Side-chain changes in a nanobody designed against a DUF424 protein

The target is a DUF424 domain-containing protein from the Sulfolobaceae, a family of archaea. The site is mostly made of beta strands, with a helical patch and a few loop residues, and it presents a mix of aromatic, aliphatic and polar side chains.

Target sequence: MKVSLNIIRREGYVFVNICEPELIGKTFKEGEVNLVINKEFYEGQEVSLDYAFSLLDEANVVSIVGNKIIEEAVKRGFLKEEGVISIQGVKFAQIYNM

Starting nanobody sequence: EVQLVESGGGLVKPGGSLRLSCAASGFTFSDYIMAWFRQAPGKEREFVSAINWGGGSKYADSVKGRFTISRDNAKNSLYLQMNSLRAEDTAVYYCAAIRLDINGEPTEYWGQGTLVTVSS

The two are predicted to dock like this:
Amino acid sequence: MKVSLNIIRREGYVFVNICEPELIGKTFKEGEVNLVINKEFYEGQEVSLDYAFSLLDEANVVSIVGNKIIEEAVKRGFLKEEGVISIQGVKFAQIYNM
Amino acid sequence: EVQLVESGGGLVKPGGSLRLSCAASGFTFSDYIMAWFRQAPGKEREFVSAINWGGGSKYADSVKGRFTISRDNAKNSLYLQMNSLRAEDTAVYYCAAIRLDINGEPTEYWGQGTLVTVSS
């Protein structure tokens, strides 16, 4: 499968945002949680899932949005299910490599 | 207004100790990963240590066993205890507050730095 990969470099930090491309531009709300999949931060190069996963250890913080991506990340041991939240059926998680 | 103010830097002999502090204001301190970075003259800024909101910590290999990071969320303060100091530890030390929000937007704040000089 293909995913959107956006790498945001700041002085001393690398942030990576990964999402399913069809979610870009959508907003999901549940209670006080407001998940906005903003094109500015989430749209990037479309890459294979395996390539995106190869970068998880290289970034300081990773955001991941999408049910298929997160299910596979949990299956492969990159994420624990306890760290996943769901907003209107859309899964979100973060990985901290600091 | 966000502020991070470092203190505790100074001149110390090799083998000595210093304790750095960082006082934070203008944001919800407990929501942020707090970190120390340092920059020696003519070098790129490098990671020293970080501590998450739950107290989990990480260290650069060059400082493991000598430096201890801590935070006091009630006082909005970050600390770095530096023991067994070496000449290579001479640098400006920066406090940083780091968060990647749910919308993928990074937020980072940096202090102005405090100078640590380790010299005979």
């Amino acid at each position: 499968m293909k995913v959107s990969l956006n790498i945001i470099r700041r002085e001393g930090y690398v942030f990576v945002n990964i999402c399913e491309p069809e979610l870009i531009g959508k907003t999901f709300k549940e209670g006080e949680v407001n998940l906005v999949i903003n094109k500015e931060f989430y749209e990037g190069q479309e890459v294979s899932l395996d390539y995106a996963f190869s970068l998880l250890d290289e970034a300081n913080v990773v955001s991941i949005v999408g049910n298929k991506i997160i299910e596979e990340a949990v299956k492969r041991g990159f994420l624990k299910e306890e760290g996943v939240i769901s907003i209107q059926g859309v899964k979100f998680a973060q990985i901290y490599n600091m | 207004e966000v502020q991070l103010v470092e203190s505790g830097g100074g001149l110390v002999k090799p083998g000595g100790s210093l304790r750095l502090s960082c006082a934070a204001s203008g944001f919800t301190f407990s929501d942020y990963i707090m970190a120390w970075f340092r920059q020696a003259p003519g070098k790129e800024r490098e990671f020293v240590s970080a501590i998450n909101w739950g107290g989990g910590s990480k260290y650069a290999d060059s400082v493991k066993g000598r430096f201890t990071i801590s935070r006091d969320n009630a006082k909005n303060s970050l600390y770095l205890q530096m023991n067994s100091l070496r000449a290579e530890d001479t640098a400006v030390y920066y406090c940083a507050a780091i968060r990647l929000d749910i919308n993928g937007e990074p937020t980072e704040y940096w202090g102005q730095g405090t100078l640590v000089t380790v010299s005979s």

All structures and binding outcomes here come from computation, and none has been measured. Residues are numbered sequentially along each chain, without an antibody numbering scheme. The designs form a ranked series, each built on and compared with the best so far, called the incumbent. Changes are always to the nanobody, whose three binding loops are CDR1, CDR2 and CDR3.

What does p.Ile33Val do in CDR1, where the binder's isoleucine rests against target Tyr96 and Met98? Computed binding goes up, and this design becomes the incumbent. Valine keeps the Tyr96 contact, while binder Leu100 and Asp101 gain backbone hydrogen bonds to target Tyr96 and Gln94, respectively. The smaller side chain may let CDR3 settle closer to that strand.

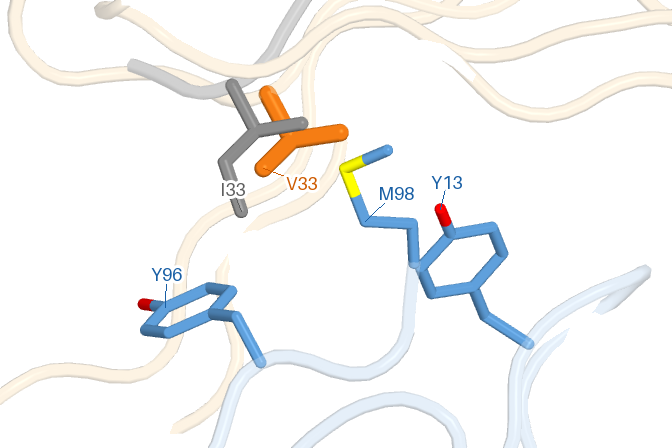
The p.Ile33Val change, with the old side chain in gray, the new one in orange, and target Tyr13, Tyr96 and Met98 in blue. Only one of the repeated predictions is pictured each time, with dashes for its possible hydrogen bonds; only those that persist from model to model count as bonds in the text.

How do p.Ile51Trp and p.Gly54Asp fare together in CDR2? Binder Ile51 only grazes target Met98, and Gly54 has no lasting contact. The pair is predicted to boost binding, and both changes carry forward. Neither new residue steadily touches the target, though binder Glu44 and Arg45 gain contacts with target Glu11 and the Asp101 hydrogen bond disappears. The effect seems indirect and cannot be assigned to either change.

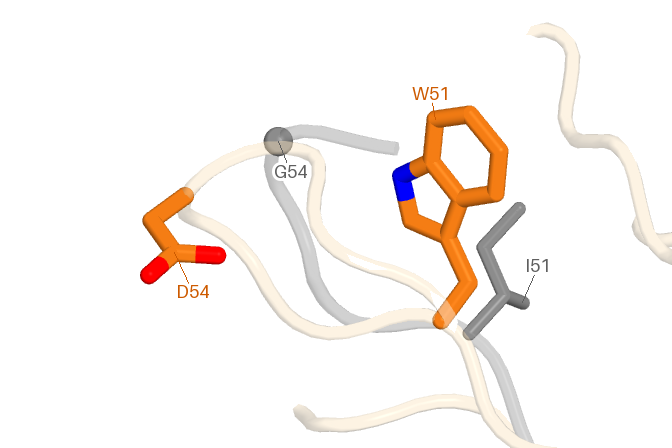
The p.Ile51Trp and p.Gly54Asp changes, with no target residue near enough to draw.

What about p.Asn52Asp, at a CDR2 asparagine that brushes target Tyr96 and Met98? The result is a large predicted loss. Aspartate makes no stable contact, and binder Lys58 loses its hydrogen bond to the backbone of target Asn97. Met98 ends the target chain as shown, so a negative charge may be unwelcome near its terminal carboxylate.

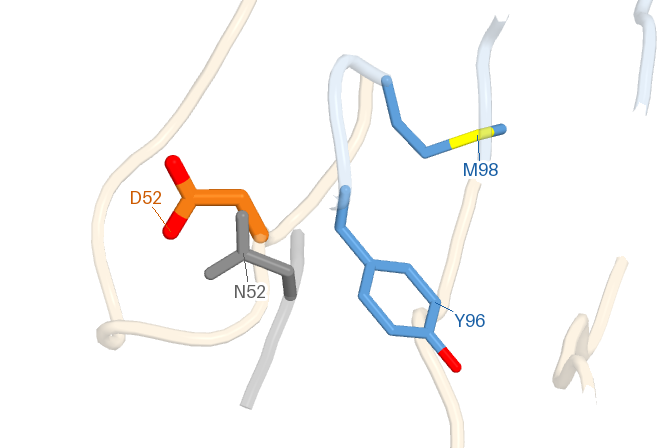
The p.Asn52Asp change beside target Tyr96 and Met98.

What happens when CDR3 takes both p.Leu100Asn and p.Pro106Trp? The leucine lies against target Phe15 and Val61, with backbone hydrogen bonds to Gln94 and Tyr96, while the proline nestles among target Ile8, Phe15 and Phe41. Computed binding goes down sharply, and the nanobody can no longer be placed reliably. A polar group on a greasy surface and a bulky ring in a snug space are both plausible causes, which this design cannot separate.

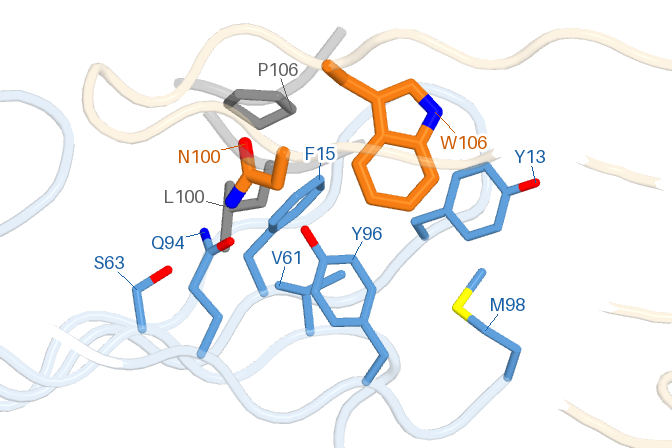
The design with p.Leu100Asn and p.Pro106Trp, shown with target residues including Phe15, Val61, Gln94 and Tyr96.

How does p.Glu108Val compare? This CDR3 glutamate forms a salt bridge with target Arg10, hydrogen bonds to Tyr13 and touches Phe15. The design comes out far behind in the prediction. Valine contacts target Glu11, Tyr13 and Phe15, but its side chain can make neither polar interaction, which probably accounts for the loss.

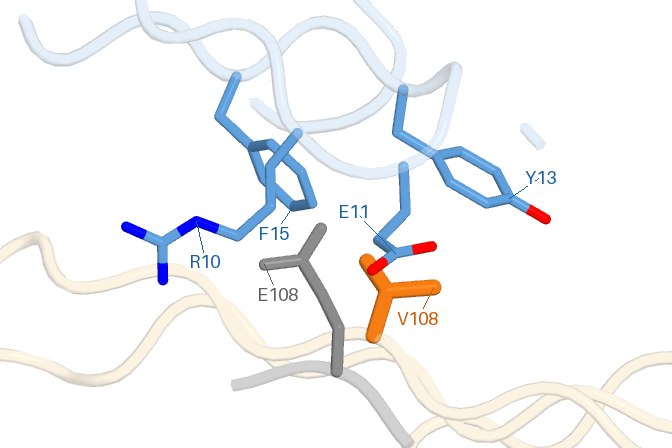
The p.Glu108Val change among target Arg10, Glu11, Tyr13 and Phe15.

What comes of p.Glu105Asp, which shortens a CDR3 side chain that leans on target Phe41? It is predicted to diminish binding greatly, and no dependable model of the complex emerges. The charge is unchanged, so length or backbone preference may matter. Aspartate holds its carboxylate closer to the main chain, where it could disturb the shape of the loop.

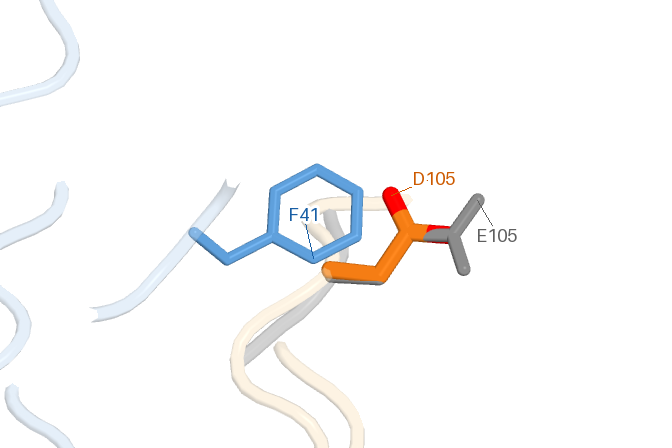
The p.Glu105Asp change next to target Phe41.

And p.Glu105Ala, which trims the same Phe41-contacting glutamate to a methyl group? This is expected to hurt, though less than aspartate. Alanine still reaches target Phe41, but binder Lys58 loses its hydrogen bond to target Asn97, and binder Ile98 parts from target Met98. A charge at position 105 thus seems unnecessary for docking, while glutamate's longer stem may cover the aromatic ring better.

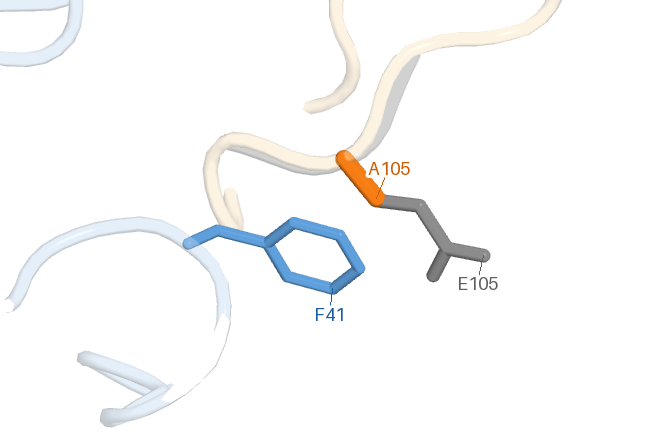
The p.Glu105Ala change next to target Phe41.

What is the effect of p.Arg99Trp, at a CDR3 arginine that only skims target Phe15 and Tyr96? Computed binding drops steeply, leaving the nanobody's placement uncertain. The arginine's sparse contacts do not explain this. It may support the loop's own fold, or tryptophan may crowd it.

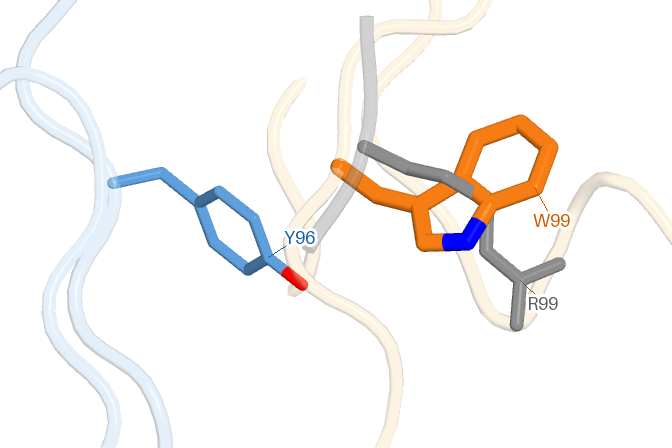
The p.Arg99Trp change near target Tyr96.

Where does p.Asn52Arg land, given the asparagine's faint contact with target Tyr96 and Met98? It comes out ahead in the prediction and becomes the incumbent. Arginine lies against Tyr96 and donates a hydrogen bond to the backbone of Met98. Its reach and positive charge appear to suit the end of the target chain, consistent with aspartate's poor showing here.

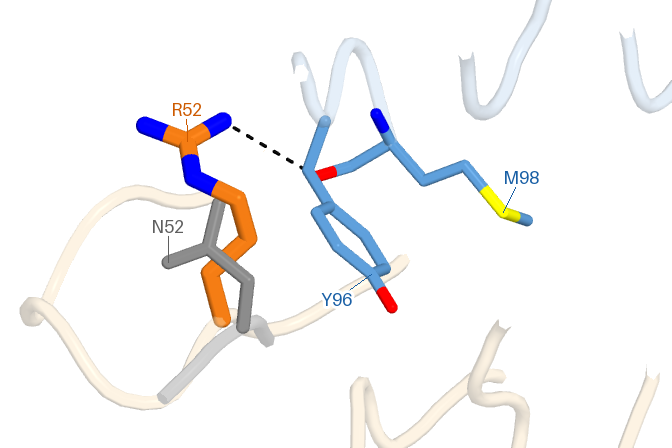
The p.Asn52Arg change beside target Tyr96 and Met98.

What if p.Arg52Phe is paired with p.Pro106Val? The binder's arginine engages target Tyr96 and Met98, and its proline meets Ile8, Phe15 and Phe41. A large predicted loss follows, with no trustworthy arrangement of the two proteins. Phenylalanine cannot supply arginine's hydrogen bond, and valine lacks proline's backbone constraint, so either or both could be responsible.

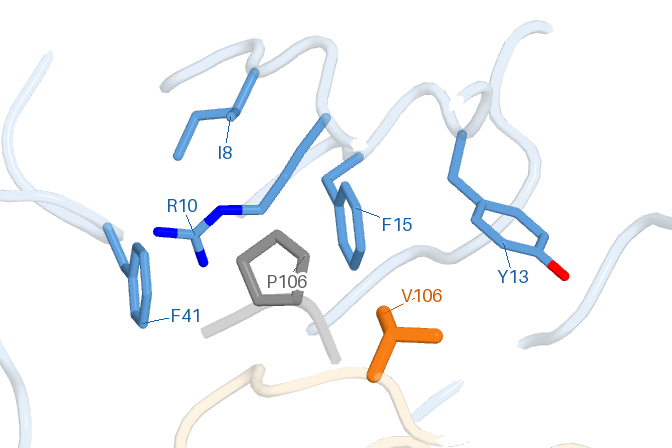
The p.Pro106Val change with target Ile8, Arg10, Tyr13, Phe15 and Phe41.

How does CDR3 respond to p.Arg99Tyr with p.Ile102Ser? Binder Arg99 hardly meets target Tyr96, whereas Ile102 sits against target Leu35 and Phe92 and makes a backbone hydrogen bond to Tyr42. The pair is expected to hurt badly, and the modelled complex is too uncertain to read. Serine would give up hydrophobic packing, but tyrosine may share the blame, since another aromatic at position 99 fares poorly alone.

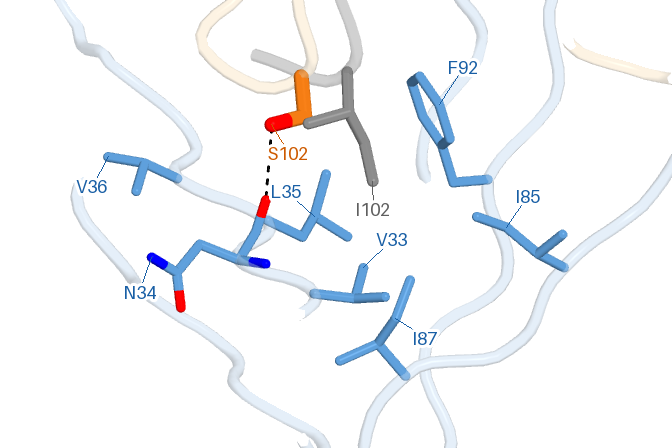
The p.Ile102Ser change among target residues including Leu35, Ile85, Ile87 and Phe92.

What does p.Glu108Val do now that the incumbent carries Arg52? The glutamate still pairs with target Arg10, hydrogen bonds to Tyr13 and touches Phe15. Again, computed binding goes far down. Valine contacts target Glu11, Tyr13 and Phe15, while binder Glu44 and Arg45 lose contacts with Glu11. The same result in two backgrounds strengthens the inference that packing cannot replace this glutamate's polar bonds.

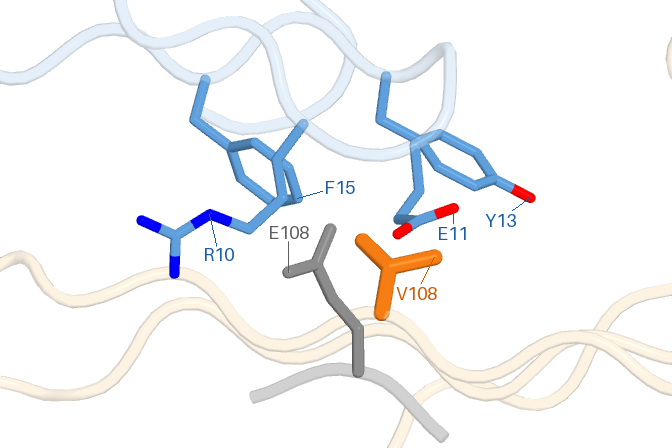
The p.Glu108Val change with target Arg10, Glu11, Tyr13 and Phe15.

How does p.Pro106Ala fare on its own, replacing the ring that sits among target Ile8, Phe15 and Phe41? It is predicted to diminish binding severely, and the nanobody finds no convincing position. Alanine is small, so crowding is an unlikely cause. More probably, the loop misses proline's rigidity, its packing surface, or both.

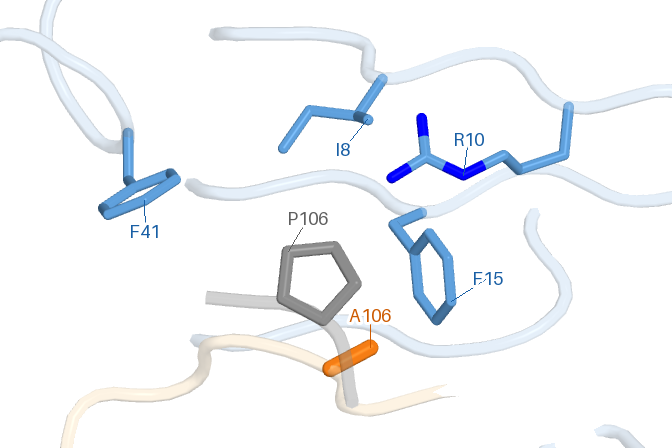
The p.Pro106Ala change laid onto the incumbent's pose, with target Ile8, Arg10, Phe15 and Phe41.

What follows from p.Gly104Asp, at a CDR3 glycine whose backbone hydrogen bonds to target Asn17? The design falls far behind in the prediction, with no reliable complex to inspect. Glycine fits tight spaces and adopts backbone angles that other residues resist. Aspartate may collide with the target or strain the loop.

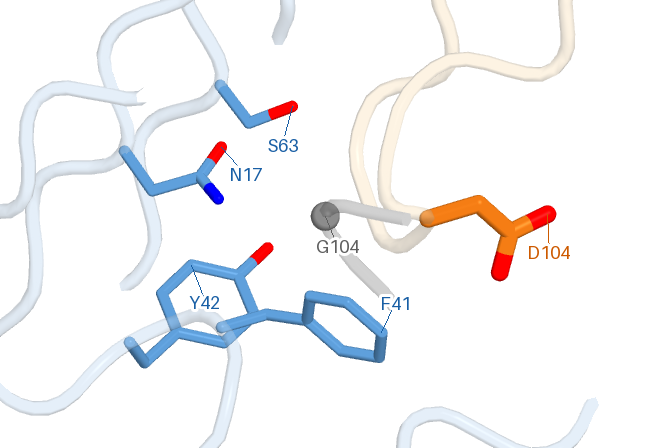
The p.Gly104Asp change laid onto the incumbent's pose, with target Asn17, Phe41, Tyr42 and Ser63.

What about p.Leu100Gln? In the incumbent, this leucine touches target Phe15, Val61 and Ser63, and its backbone bonds to Gln94 and Tyr96. The answer is a predicted loss. Glutamine keeps those backbone bonds and the Phe15 and Val61 contacts, and it adds hydrogen bonds to target Asn17 and Ser63. The new bonds probably fail to repay the cost of stripping water from an amide in a largely hydrophobic spot.

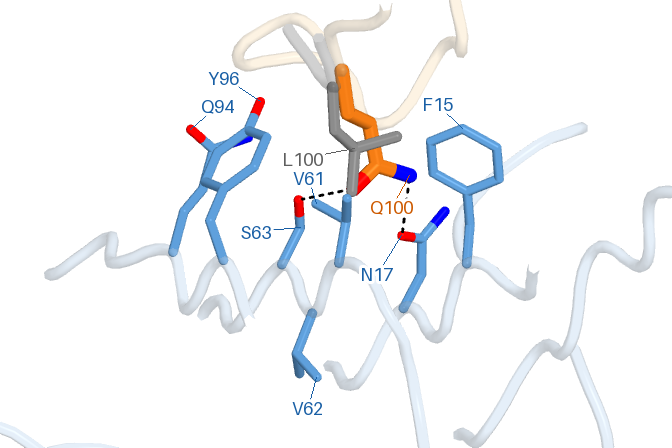
The p.Leu100Gln change with target residues including Phe15, Asn17, Val61 and Ser63.

How does p.Pro106Ile do, offering a branched hydrophobic side chain where proline contacts target Ile8, Phe15 and Phe41? Computed binding goes down heavily, and no credible docking results. Hydrophobicity alone seems insufficient. Together with the alanine result, this points to proline's particular shape and its restraint on the backbone.

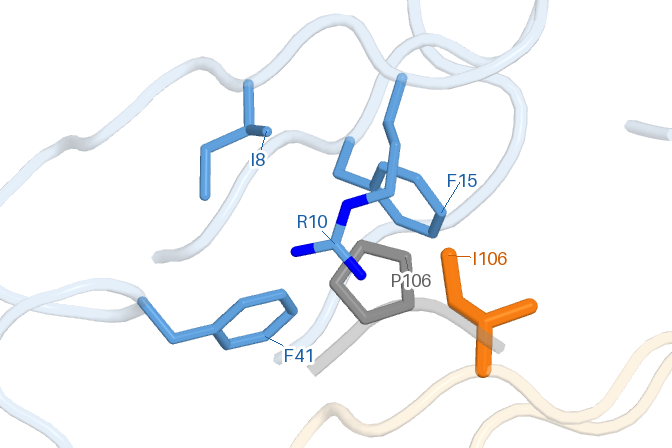
The p.Pro106Ile change with target Ile8, Arg10, Phe15 and Phe41.

The best design overall carries p.Ile33Val, p.Ile51Trp, p.Asn52Arg and p.Gly54Asp. It comes out far ahead of the start in the prediction, and its interface is modelled with confidence.

Its sequence: EVQLVESGGGLVKPGGSLRLSCAASGFTFSDYVMAWFRQAPGKEREFVSAWRWDGGSKYADSVKGRFTISRDNAKNSLYLQMNSLRAEDTAVYYCAAIRLDINGEPTEYWGQGTLVTVSS

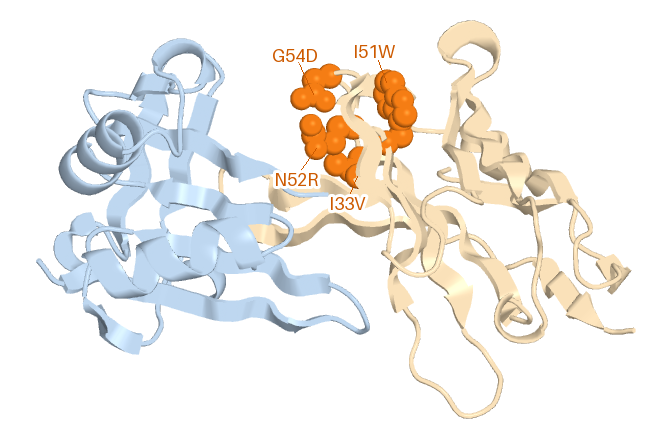
The whole final complex, with the target in pale blue, the binder in pale orange, and side chains that differ from the start as orange spheres.

Against this target, the predictions favor an interface carried by CDR3. They prefer leucine at binder position 100 against target Phe15 and Val61, glycine at 104 beside Asn17, glutamate at 105 along Phe41, and proline at 106 among Ile8, Phe15 and Phe41. Position 108 does best as a glutamate that bonds to target Arg10 and Tyr13. Binder Arg99 is worth keeping despite its sparse contacts, as is the hydrophobic Ile102, although that residue is never changed alone.

Near target Tyr96 and Met98, the predictions favor a compact valine at binder position 33 and a long, positive hydrogen-bond donor at 52. Binder Trp51 and Asp54 are supported only as a pair. The changes to avoid are aspartate at 52, 104 or 105, a bulky aromatic at 99, a polar amide at 100, valine at 108, and any of the tested replacements for Pro106.